A glutamate in one strand of the target sits among three charged binder side chains: a lysine, an arginine and another glutamate. That target is a secreted glycoprotein from Haloquadratum walsbyi, or possibly one domain of it, and the binder is a 116-residue nanobody.

Target sequence: MNRRKFLAAIGFFSLGGCSSSSEQELLIDSDFFVINSCDTVVQGSVRIKDENGGTIDQEGFLVDSGETSIFTARLQDTEEIIITVDLDHPEETTYDQTEIPAHSEEYEIDIHSDGIDVEWTDY

Starting nanobody: QVQLVESGGGLVRTGGSLRLSCAASGSTFGLYNFKWYRQAPGLQREWIATILFLGNPFYASSVEGRFTGSRENEETVYLYLNNLEPEDTAVYYCEVRELRTNETYWGQGTQVTVSS

Structure prediction before any mutation:
Amino acid sequence: MNRRKFLAAIGFFSLGGCSSSSEQELLIDSDFFVINSCDTVVQGSVRIKDENGGTIDQEGFLVDSGETSIFTARLQDTEEIIITVDLDHPEETTYDQTEIPAHSEEYEIDIHSDGIDVEWTDY
Amino acid sequence: QVQLVESGGGLVRTGGSLRLSCAASGSTFGLYNFKWYRQAPGLQREWIATILFLGNPFYASSVEGRFTGSRENEETVYLYLNNLEPEDTAVYYCEVRELRTNETYWGQGTQVTVSS
């Protein structure tokens, strides 16, 4: 069983019906994989921002060397996102990657000792 | 296995304040990030706040300056809703993610209704 659940399939709906003019299928969550490619534990947070710099979501992580953490976030009706990684350990620093399309269901955030690489599944 | 209980919702007048709480039960050993979401009728669910396991809070721009998140302890967080407006009417949900297992859990929601 996935550690994350799609809310469209879970009874969190307080909406009056399944056939509203706003399609419920548009509420699909995207998975974000935080991959630690460093040789030490990494701790910090991921900020997901829309193309105007507004924060859509923020999630903390604590990931051992060579391991992966996952979280889900619902991307807003936006064309692109900015992914910001704020590290607290091994050192306090911030990395950004811009111009990331907002239409993927899966994003990989690979954390290196001197930066990040973000990749996504094309659709 | 973790269960979340939200509480503190209710009916308030415009300009009023509420304090929501979210408490985890069934496990006391997790490293938890807490998130608050809300969903108004006919709208998509909206992320509004994250409270990191070290206690640092972060907010969506739509509520920054009016809402304040805090962590009381490892299993309990609060969300203070100030200067409430009718547009804040929604069911407010708490989500927790246990950082070592990546398990996520959702509460049942608590209704906030702001009357003009």

Every structure here is modeled, so every effect on binding is a prediction rather than a measurement. Numbering runs sequentially along each chain, without an antibody scheme. Each round changes the working design, the best nanobody so far.

## Round 1: Phe58

Phe58, in the binder's CDR2 loop, rests against target Gln58. Does changing phenylalanine 58 to leucine enhance affinity?

Prediction: No, it diminishes it, and the starting design stays. The variant has no reliable pose to inspect, though the ring may matter in this setting.

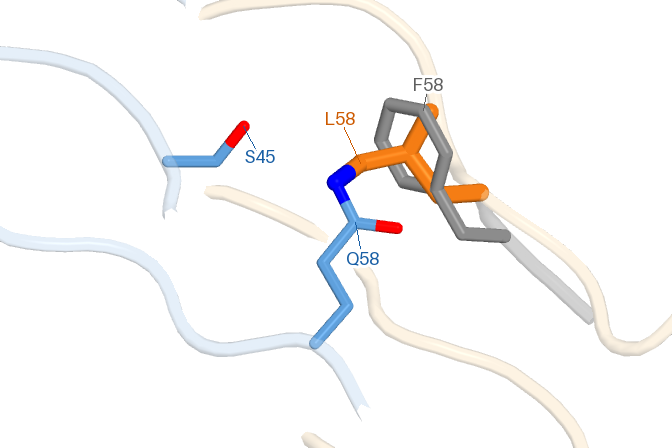
Phenylalanine 58 (gray) to leucine (orange), with target Ser45 and Gln58 in blue. Only one of the repeated predictions is pictured each time, with dashes for its possible hydrogen bonds; the text counts only contacts that most of the models share.

## Round 2: Leu31, Thr50 and Leu99

In CDR2, Thr50 packs against target Gln58 and hydrogen-bonds to its backbone. Leu31 (CDR1) grazes target Leu62, and Leu99 (CDR3) grazes Gly60 and Leu62. Does changing leucine 31 to threonine, threonine 50 to asparagine and leucine 99 to valine favor binding or disfavor it?

Prediction: It disfavors it. No clear pose emerges. Disturbing Thr50's backbone bond is a plausible cause, but the changes cannot be separated.

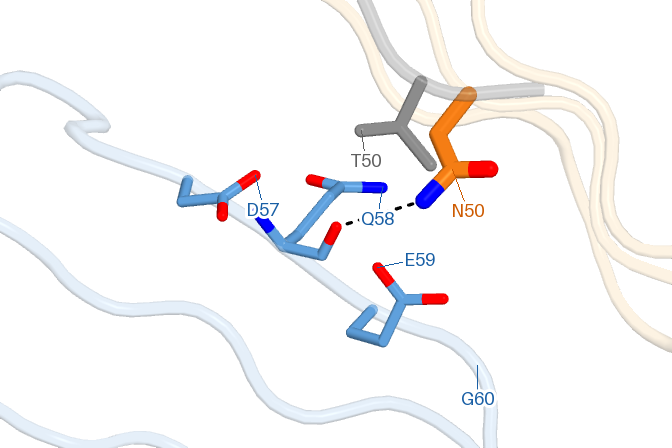
Threonine 50 to asparagine, beside target Asp57 through Gly60.

## Round 3: Arg97

Arg97 in CDR3 forms a salt bridge with target Glu59 and hydrogen-bonds to Ser69 and the Gly60 backbone. Is arginine 97 to tyrosine better, worse or a tie?

Prediction: Worse. The new contacts are uncertain, but tyrosine lacks the positive charge that probably suits this acidic spot.

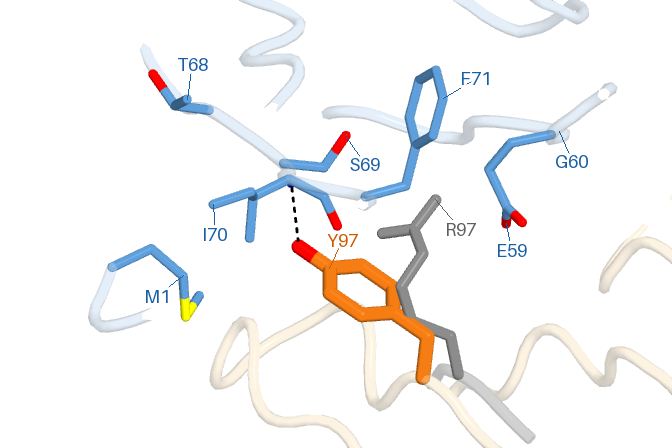
Arginine 97 to tyrosine, with target residues including Glu59, Gly60 and Ser69.

## Round 4: Thr104

Thr104 in CDR3 only brushes target Arg3. Does changing threonine 104 to isoleucine affect binding?

Prediction: It seems to, and binding weakens. The model cannot place this variant with confidence. A larger, greasier side chain may be unwelcome at the edge of the interface.

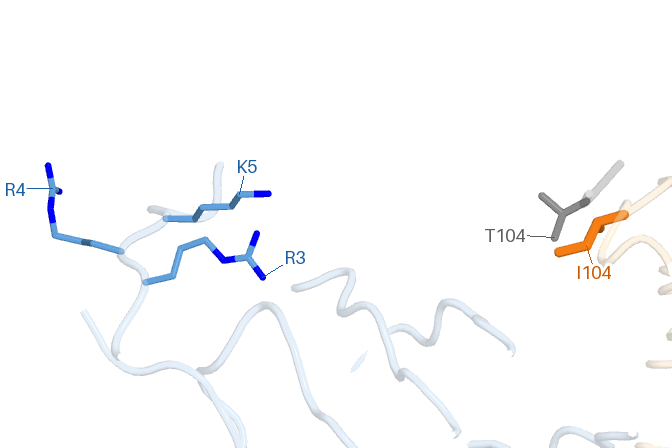
Threonine 104 to isoleucine, near target Arg3, Arg4 and Lys5.

## Round 5: Leu99

Leu99 in CDR3 makes glancing contact with target Gly60 and Leu62. Is binding lower or higher after changing leucine 99 to phenylalanine?

Prediction: Lower. There is no dependable pose, but since both residues are hydrophobic, the ring's bulk or shape may be the problem.

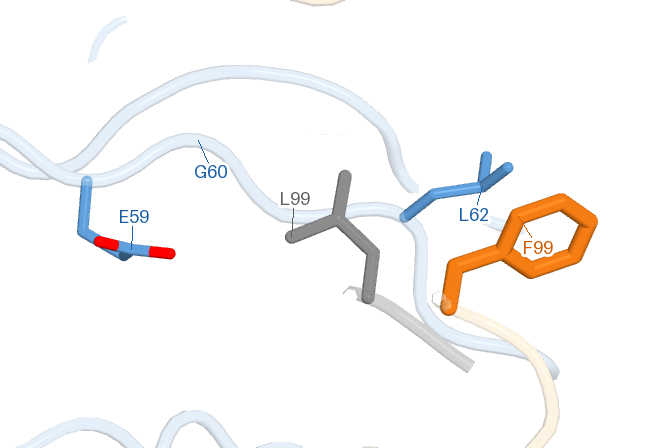
Leucine 99 to phenylalanine, with target Glu59, Gly60 and Leu62.

## Round 6: Arg97, Thr101 and Thr104

Within CDR3, Arg97 pairs with target Glu59, Thr104 skims target Arg3, and Thr101 has no steady partner. If arginine 97 to tyrosine, threonine 101 to serine and threonine 104 to tyrosine were the only differences from the working design, would binding stay the same?

Prediction: No, it would decrease. The pose is unresolved. Tyr97 is already unfavorable alone, and its companions apparently fail to rescue it.

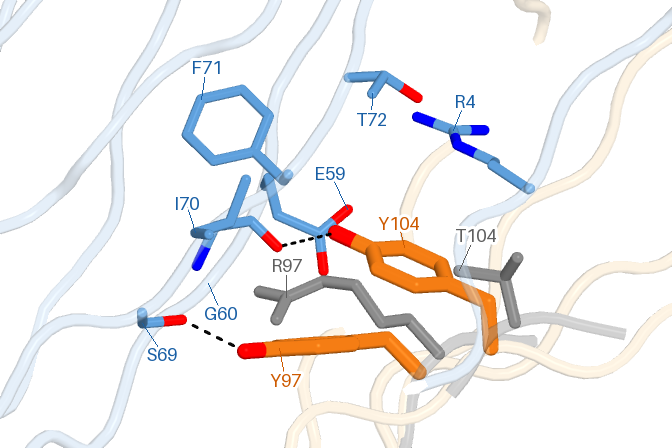
Arginine 97 and threonine 104 each to tyrosine, with target residues including Arg4, Glu59 and Ser69.

## Round 7: Thr101

Thr101 in CDR3 makes no lasting contact with the target. Does changing threonine 101 to tryptophan enhance affinity?

Prediction: No, it diminishes it, so the working design is still the starting sequence. With no old contact to lose and no trustworthy new pose, the result goes unexplained.

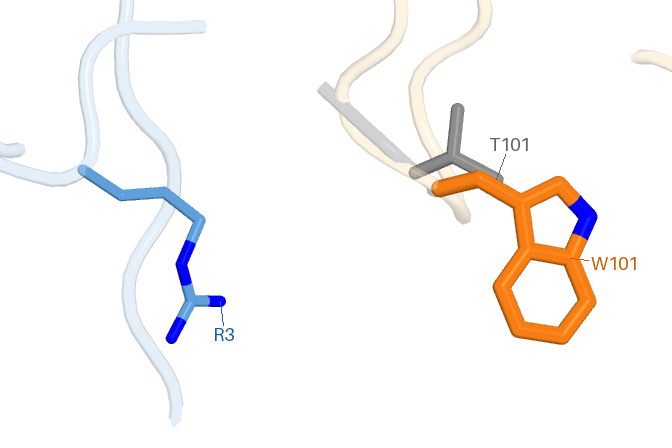
Threonine 101 to tryptophan, with target Arg3.

## Round 8: Tyr59

Tyr59 in CDR2 just reaches target Thr55. Does changing tyrosine 59 to aspartate favor binding or disfavor it?

Prediction: It favors it, and Asp59 joins the working design. The aspartate has no steady target contact, but the pose shifts. Binder Tyr37 gains a hydrogen bond to target Asp57, while binder Asn33 and Arg97 lose theirs to the Gly60 backbone, and Arg97 also releases Ser69. Any benefit appears indirect.

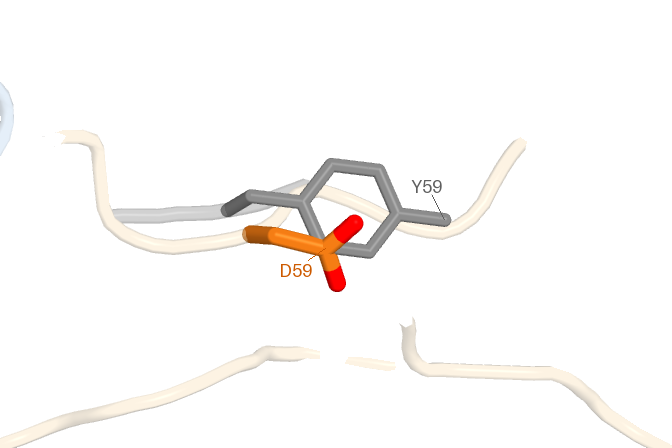
Tyrosine 59 to aspartate, with no target residue close enough to draw.

## Round 9: Leu52, Glu95 and Leu99

Leu52 in CDR2 lies against target Ser45. In CDR3, Glu95 sits near the like-charged target Glu59, and Leu99 now packs against target Leu62. Together, are leucine 52 to methionine, glutamate 95 to serine and leucine 99 to glutamate better, worse or a tie?

Prediction: Far worse. No convincing pose forms. Removing Glu95 should ease repulsion, but placing a new charge beside a hydrophobic target residue may cost more.

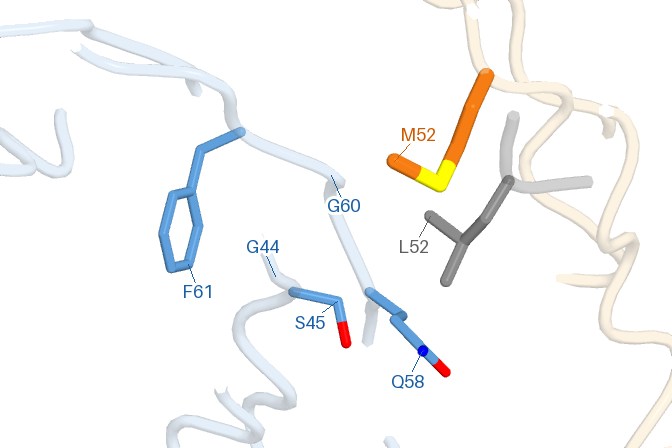
Leucine 52 to methionine, with target residues including Ser45, Gln58 and Gly60.

## Round 10: Leu52

The binder's Leu52 still leans on target Ser45. Does changing leucine 52 to glutamine affect binding?

Prediction: It seems to, and binding weakens. In a shifted pose, Gln52 meets target Gly60 instead, and binder Asn33 gains hydrogen bonds to Glu59 and the Gly60 backbone. Leucine's nonpolar fit against Ser45 may be worth more than those bonds.

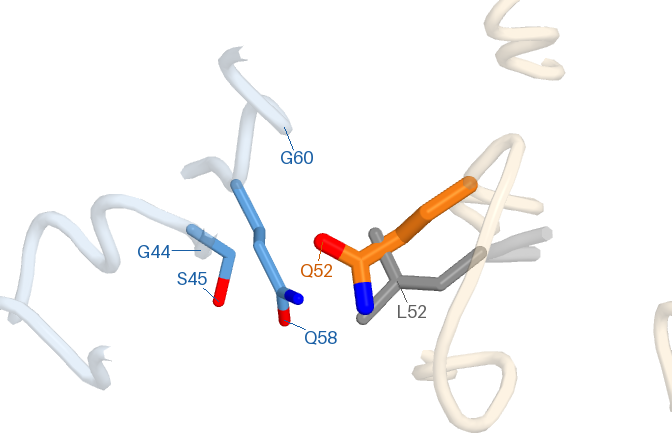
Leucine 52 to glutamine, with target Gly44, Ser45, Gln58 and Gly60.

## Round 11: Asn102

Asn102 in CDR3 hydrogen-bonds to target Ser69. Is binding lower or higher after changing asparagine 102 to arginine?

Prediction: Much lower. The model finds no settled arrangement. A long, charged side chain probably cannot stand in for the neutral amide here.

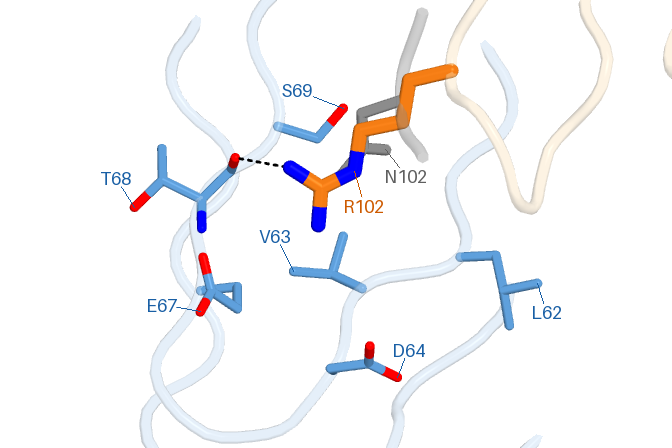
Asparagine 102 to arginine, with target residues including Glu67, Thr68 and Ser69.

## Round 12: Asn102 again

The working design retains Asn102 and its bond to target Ser69. If asparagine 102 to glutamine were the only difference, would binding stay the same?

Prediction: No, it would increase, and Gln102 is kept. It hydrogen-bonds to the target's Thr68 backbone and packs against Ser69. As the pose shifts, binder Arg97 regains its bond to Ser69, and binder Phe58 leaves target Arg47 and Gln58. One extra methylene likely gives the same amide a more useful reach.

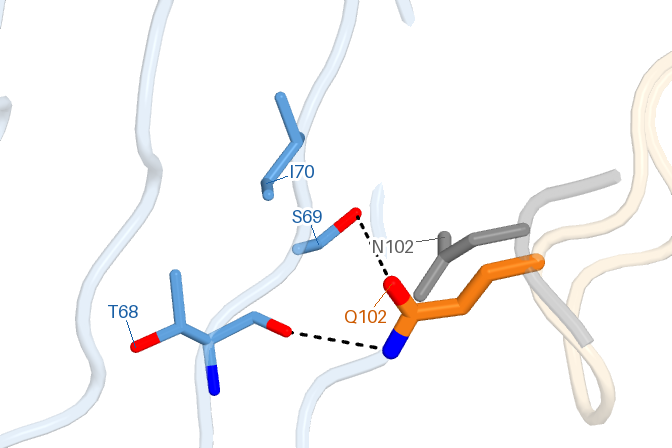
Asparagine 102 to glutamine, with target Thr68, Ser69 and Ile70.

## Round 13: Tyr32, Leu54 and Phe58

Leu54 in CDR2 touches target Gln43, while Tyr32 (CDR1) and Phe58 (CDR2) currently lack steady partners. Does changing tyrosine 32 to leucine, leucine 54 to asparagine and phenylalanine 58 to leucine enhance affinity?

Prediction: Yes, and all three carry forward. Asn54 hydrogen-bonds to target Gln43 and Asp88, Leu58 nestles against target Arg47, Thr55 and Gln58, and Leu32 stays unengaged. Binder Phe53 and Arg100 also gain packing against target Gln43 and Leu62, respectively.

Leu58 alone loses in round 1, so either the altered setting suits it or its companions offset its cost. No single change can claim the gain.

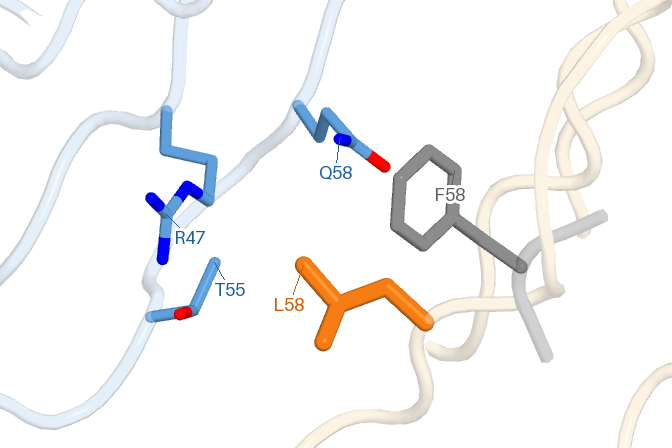
Phenylalanine 58 to leucine, the old binder laid onto the new pose, with target Arg47, Thr55 and Gln58.

## Round 14: Leu52, Asn54 and Arg97

Binder Leu52 contacts target Ser45 and Gln58, Asn54 bonds to Gln43 and Asp88, and Arg97 bonds to Ser69 and the Ile70 backbone. Does changing leucine 52 to methionine, asparagine 54 to isoleucine and arginine 97 to glycine affect binding?

Prediction: It seems to, and binding weakens. Met52 packs against target Ser45 and Gly60, and Ile54 against Gln43, while Gly97 merely grazes Arg4. Binder Leu58 loses target Thr55. The vanished hydrogen bonds at binder positions 54 and 97 are likely contributors.

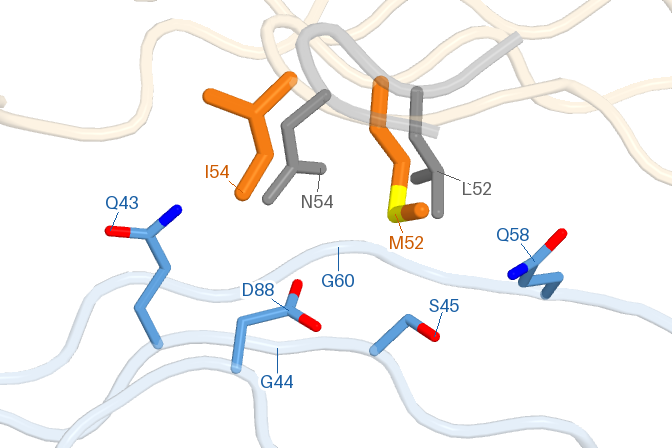
Leucine 52 to methionine and asparagine 54 to isoleucine, with target residues including Gln43, Ser45 and Asp88.

## Round 15: Phe53, Glu95 and Arg100

Phe53 in CDR2 rests on target Gln43. In CDR3, Glu95 neighbors target Glu59, and Arg100 lies against Leu62 while forming a salt bridge with Asp64. Together, are phenylalanine 53 to tryptophan, glutamate 95 to aspartate and arginine 100 to lysine better, worse or a tie?

Prediction: Far worse. Trp53 hardly reaches Gln43, and Asp95 and Lys100 hold no steady contacts. Binder Asn54 loses its hydrogen bonds and Leu58 slips off Thr55, although Arg97 gains packing against Glu59 and Gln102 bonds to the Ile70 backbone. Even conservative swaps seem able to upset the fit when combined.

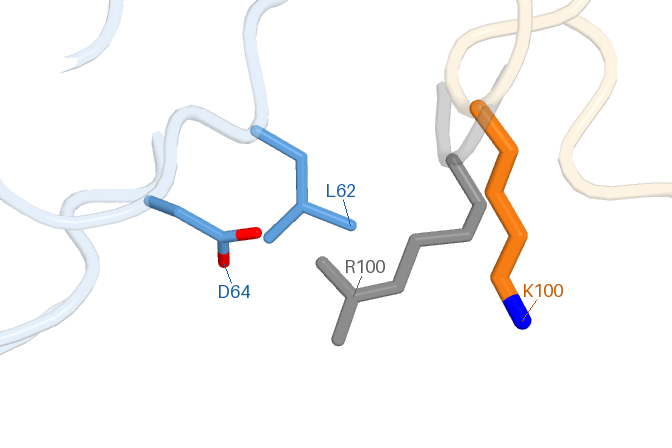
Arginine 100 to lysine, with target Leu62 and Asp64.

## Round 16: Leu99 again

Leu99 in CDR3 sits against target Leu62. Does changing leucine 99 to glutamate, this time alone, affect binding?

Prediction: It seems to, and binding weakens sharply. Glu99 packs against target Phe61 and Leu62 and hydrogen-bonds to Ser69 and the Leu62 backbone, while binder Leu58 and Arg100 lose their packing against Thr55 and Leu62, respectively. The new contacts probably cannot repay the cost of stripping water from a carboxylate on an already acidic target.

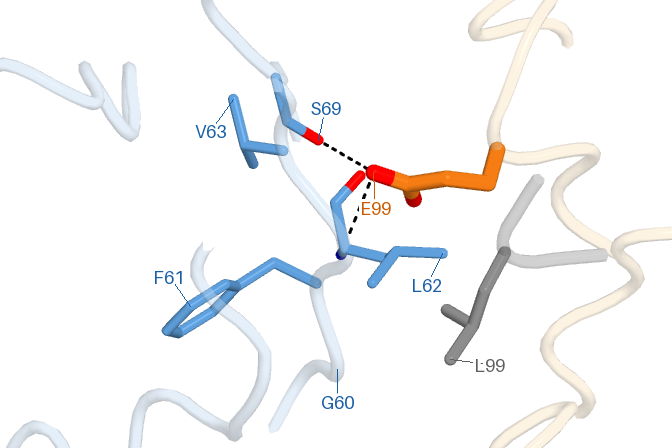
Leucine 99 to glutamate, with target residues including Phe61, Leu62 and Ser69.

## Round 17: Thr104 again

Thr104 in CDR3 now has no steady target contact. Is binding lower or higher after changing threonine 104 to serine?

Prediction: Higher, and Ser104 is kept. It has no steady partner either, so the effect looks indirect. In the binder's framework, Ser61 gains contact with target Gly54 and a hydrogen bond to the Thr55 backbone. Binder Arg45 no longer sits near the like-charged target Arg74, though Tyr37 loses its bond to target Asp57.

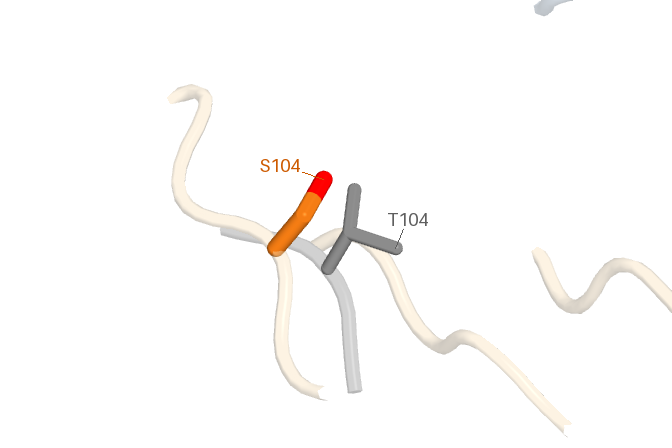
Threonine 104 to serine, with no target residue near enough to show.

## The resulting design

The round 17 nanobody is the best overall, with a confidently modeled interface and far better predicted binding than the start. It carries tyrosine 32 to leucine, leucine 54 to asparagine, phenylalanine 58 to leucine, tyrosine 59 to aspartate, asparagine 102 to glutamine and threonine 104 to serine.

Final nanobody: QVQLVESGGGLVRTGGSLRLSCAASGSTFGLLNFKWYRQAPGLQREWIATILFNGNPLDASSVEGRFTGSRENEETVYLYLNNLEPEDTAVYYCEVRELRTQESYWGQGTQVTVSS

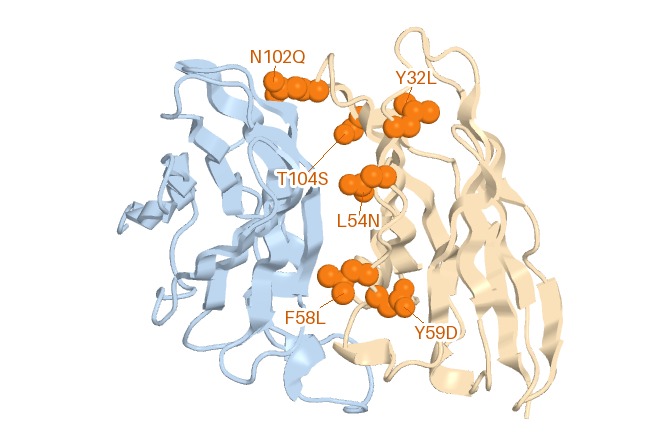
The final complex, with the target pale blue, the binder pale orange and the side chains that differ from the start as orange spheres.

## What this target wants

The predictions favor a binder that meets the target's strands with a mix of charge, hydrogen bonds and nonpolar packing. At the center, binder Lys35 pairs with target Asp57 and Glu59, Trp47 covers Thr55 through Asp57, and Thr50 bonds to the Gln58 backbone. Binder Gln44 and Ser61 add backbone bonds to target Leu27 and Thr55. None of these binder residues is varied alone, so their roles rest on modeled contacts.

In CDR2, the models favor nonpolar Leu52 against target Ser45, aromatic Phe53 against Gln43 and polar Asn54 beside Asp88, with Leu58 depending on context. In CDR3, they favor Arg97 and the neutral amide of Gln102, both finally bonding to target Ser69, and aliphatic Leu99 against target Leu62. Small, polar binder residues Asp59 and Ser104 appear to help without steady contact.

The predictions argue against replacing binder Arg97, and against glutamine at 52, glutamate or phenylalanine at 99, arginine at 102, and bulky hydrophobic residues at 101 or 104. Extra hydrogen bonds look like a poor trade when they cost a well-placed leucine.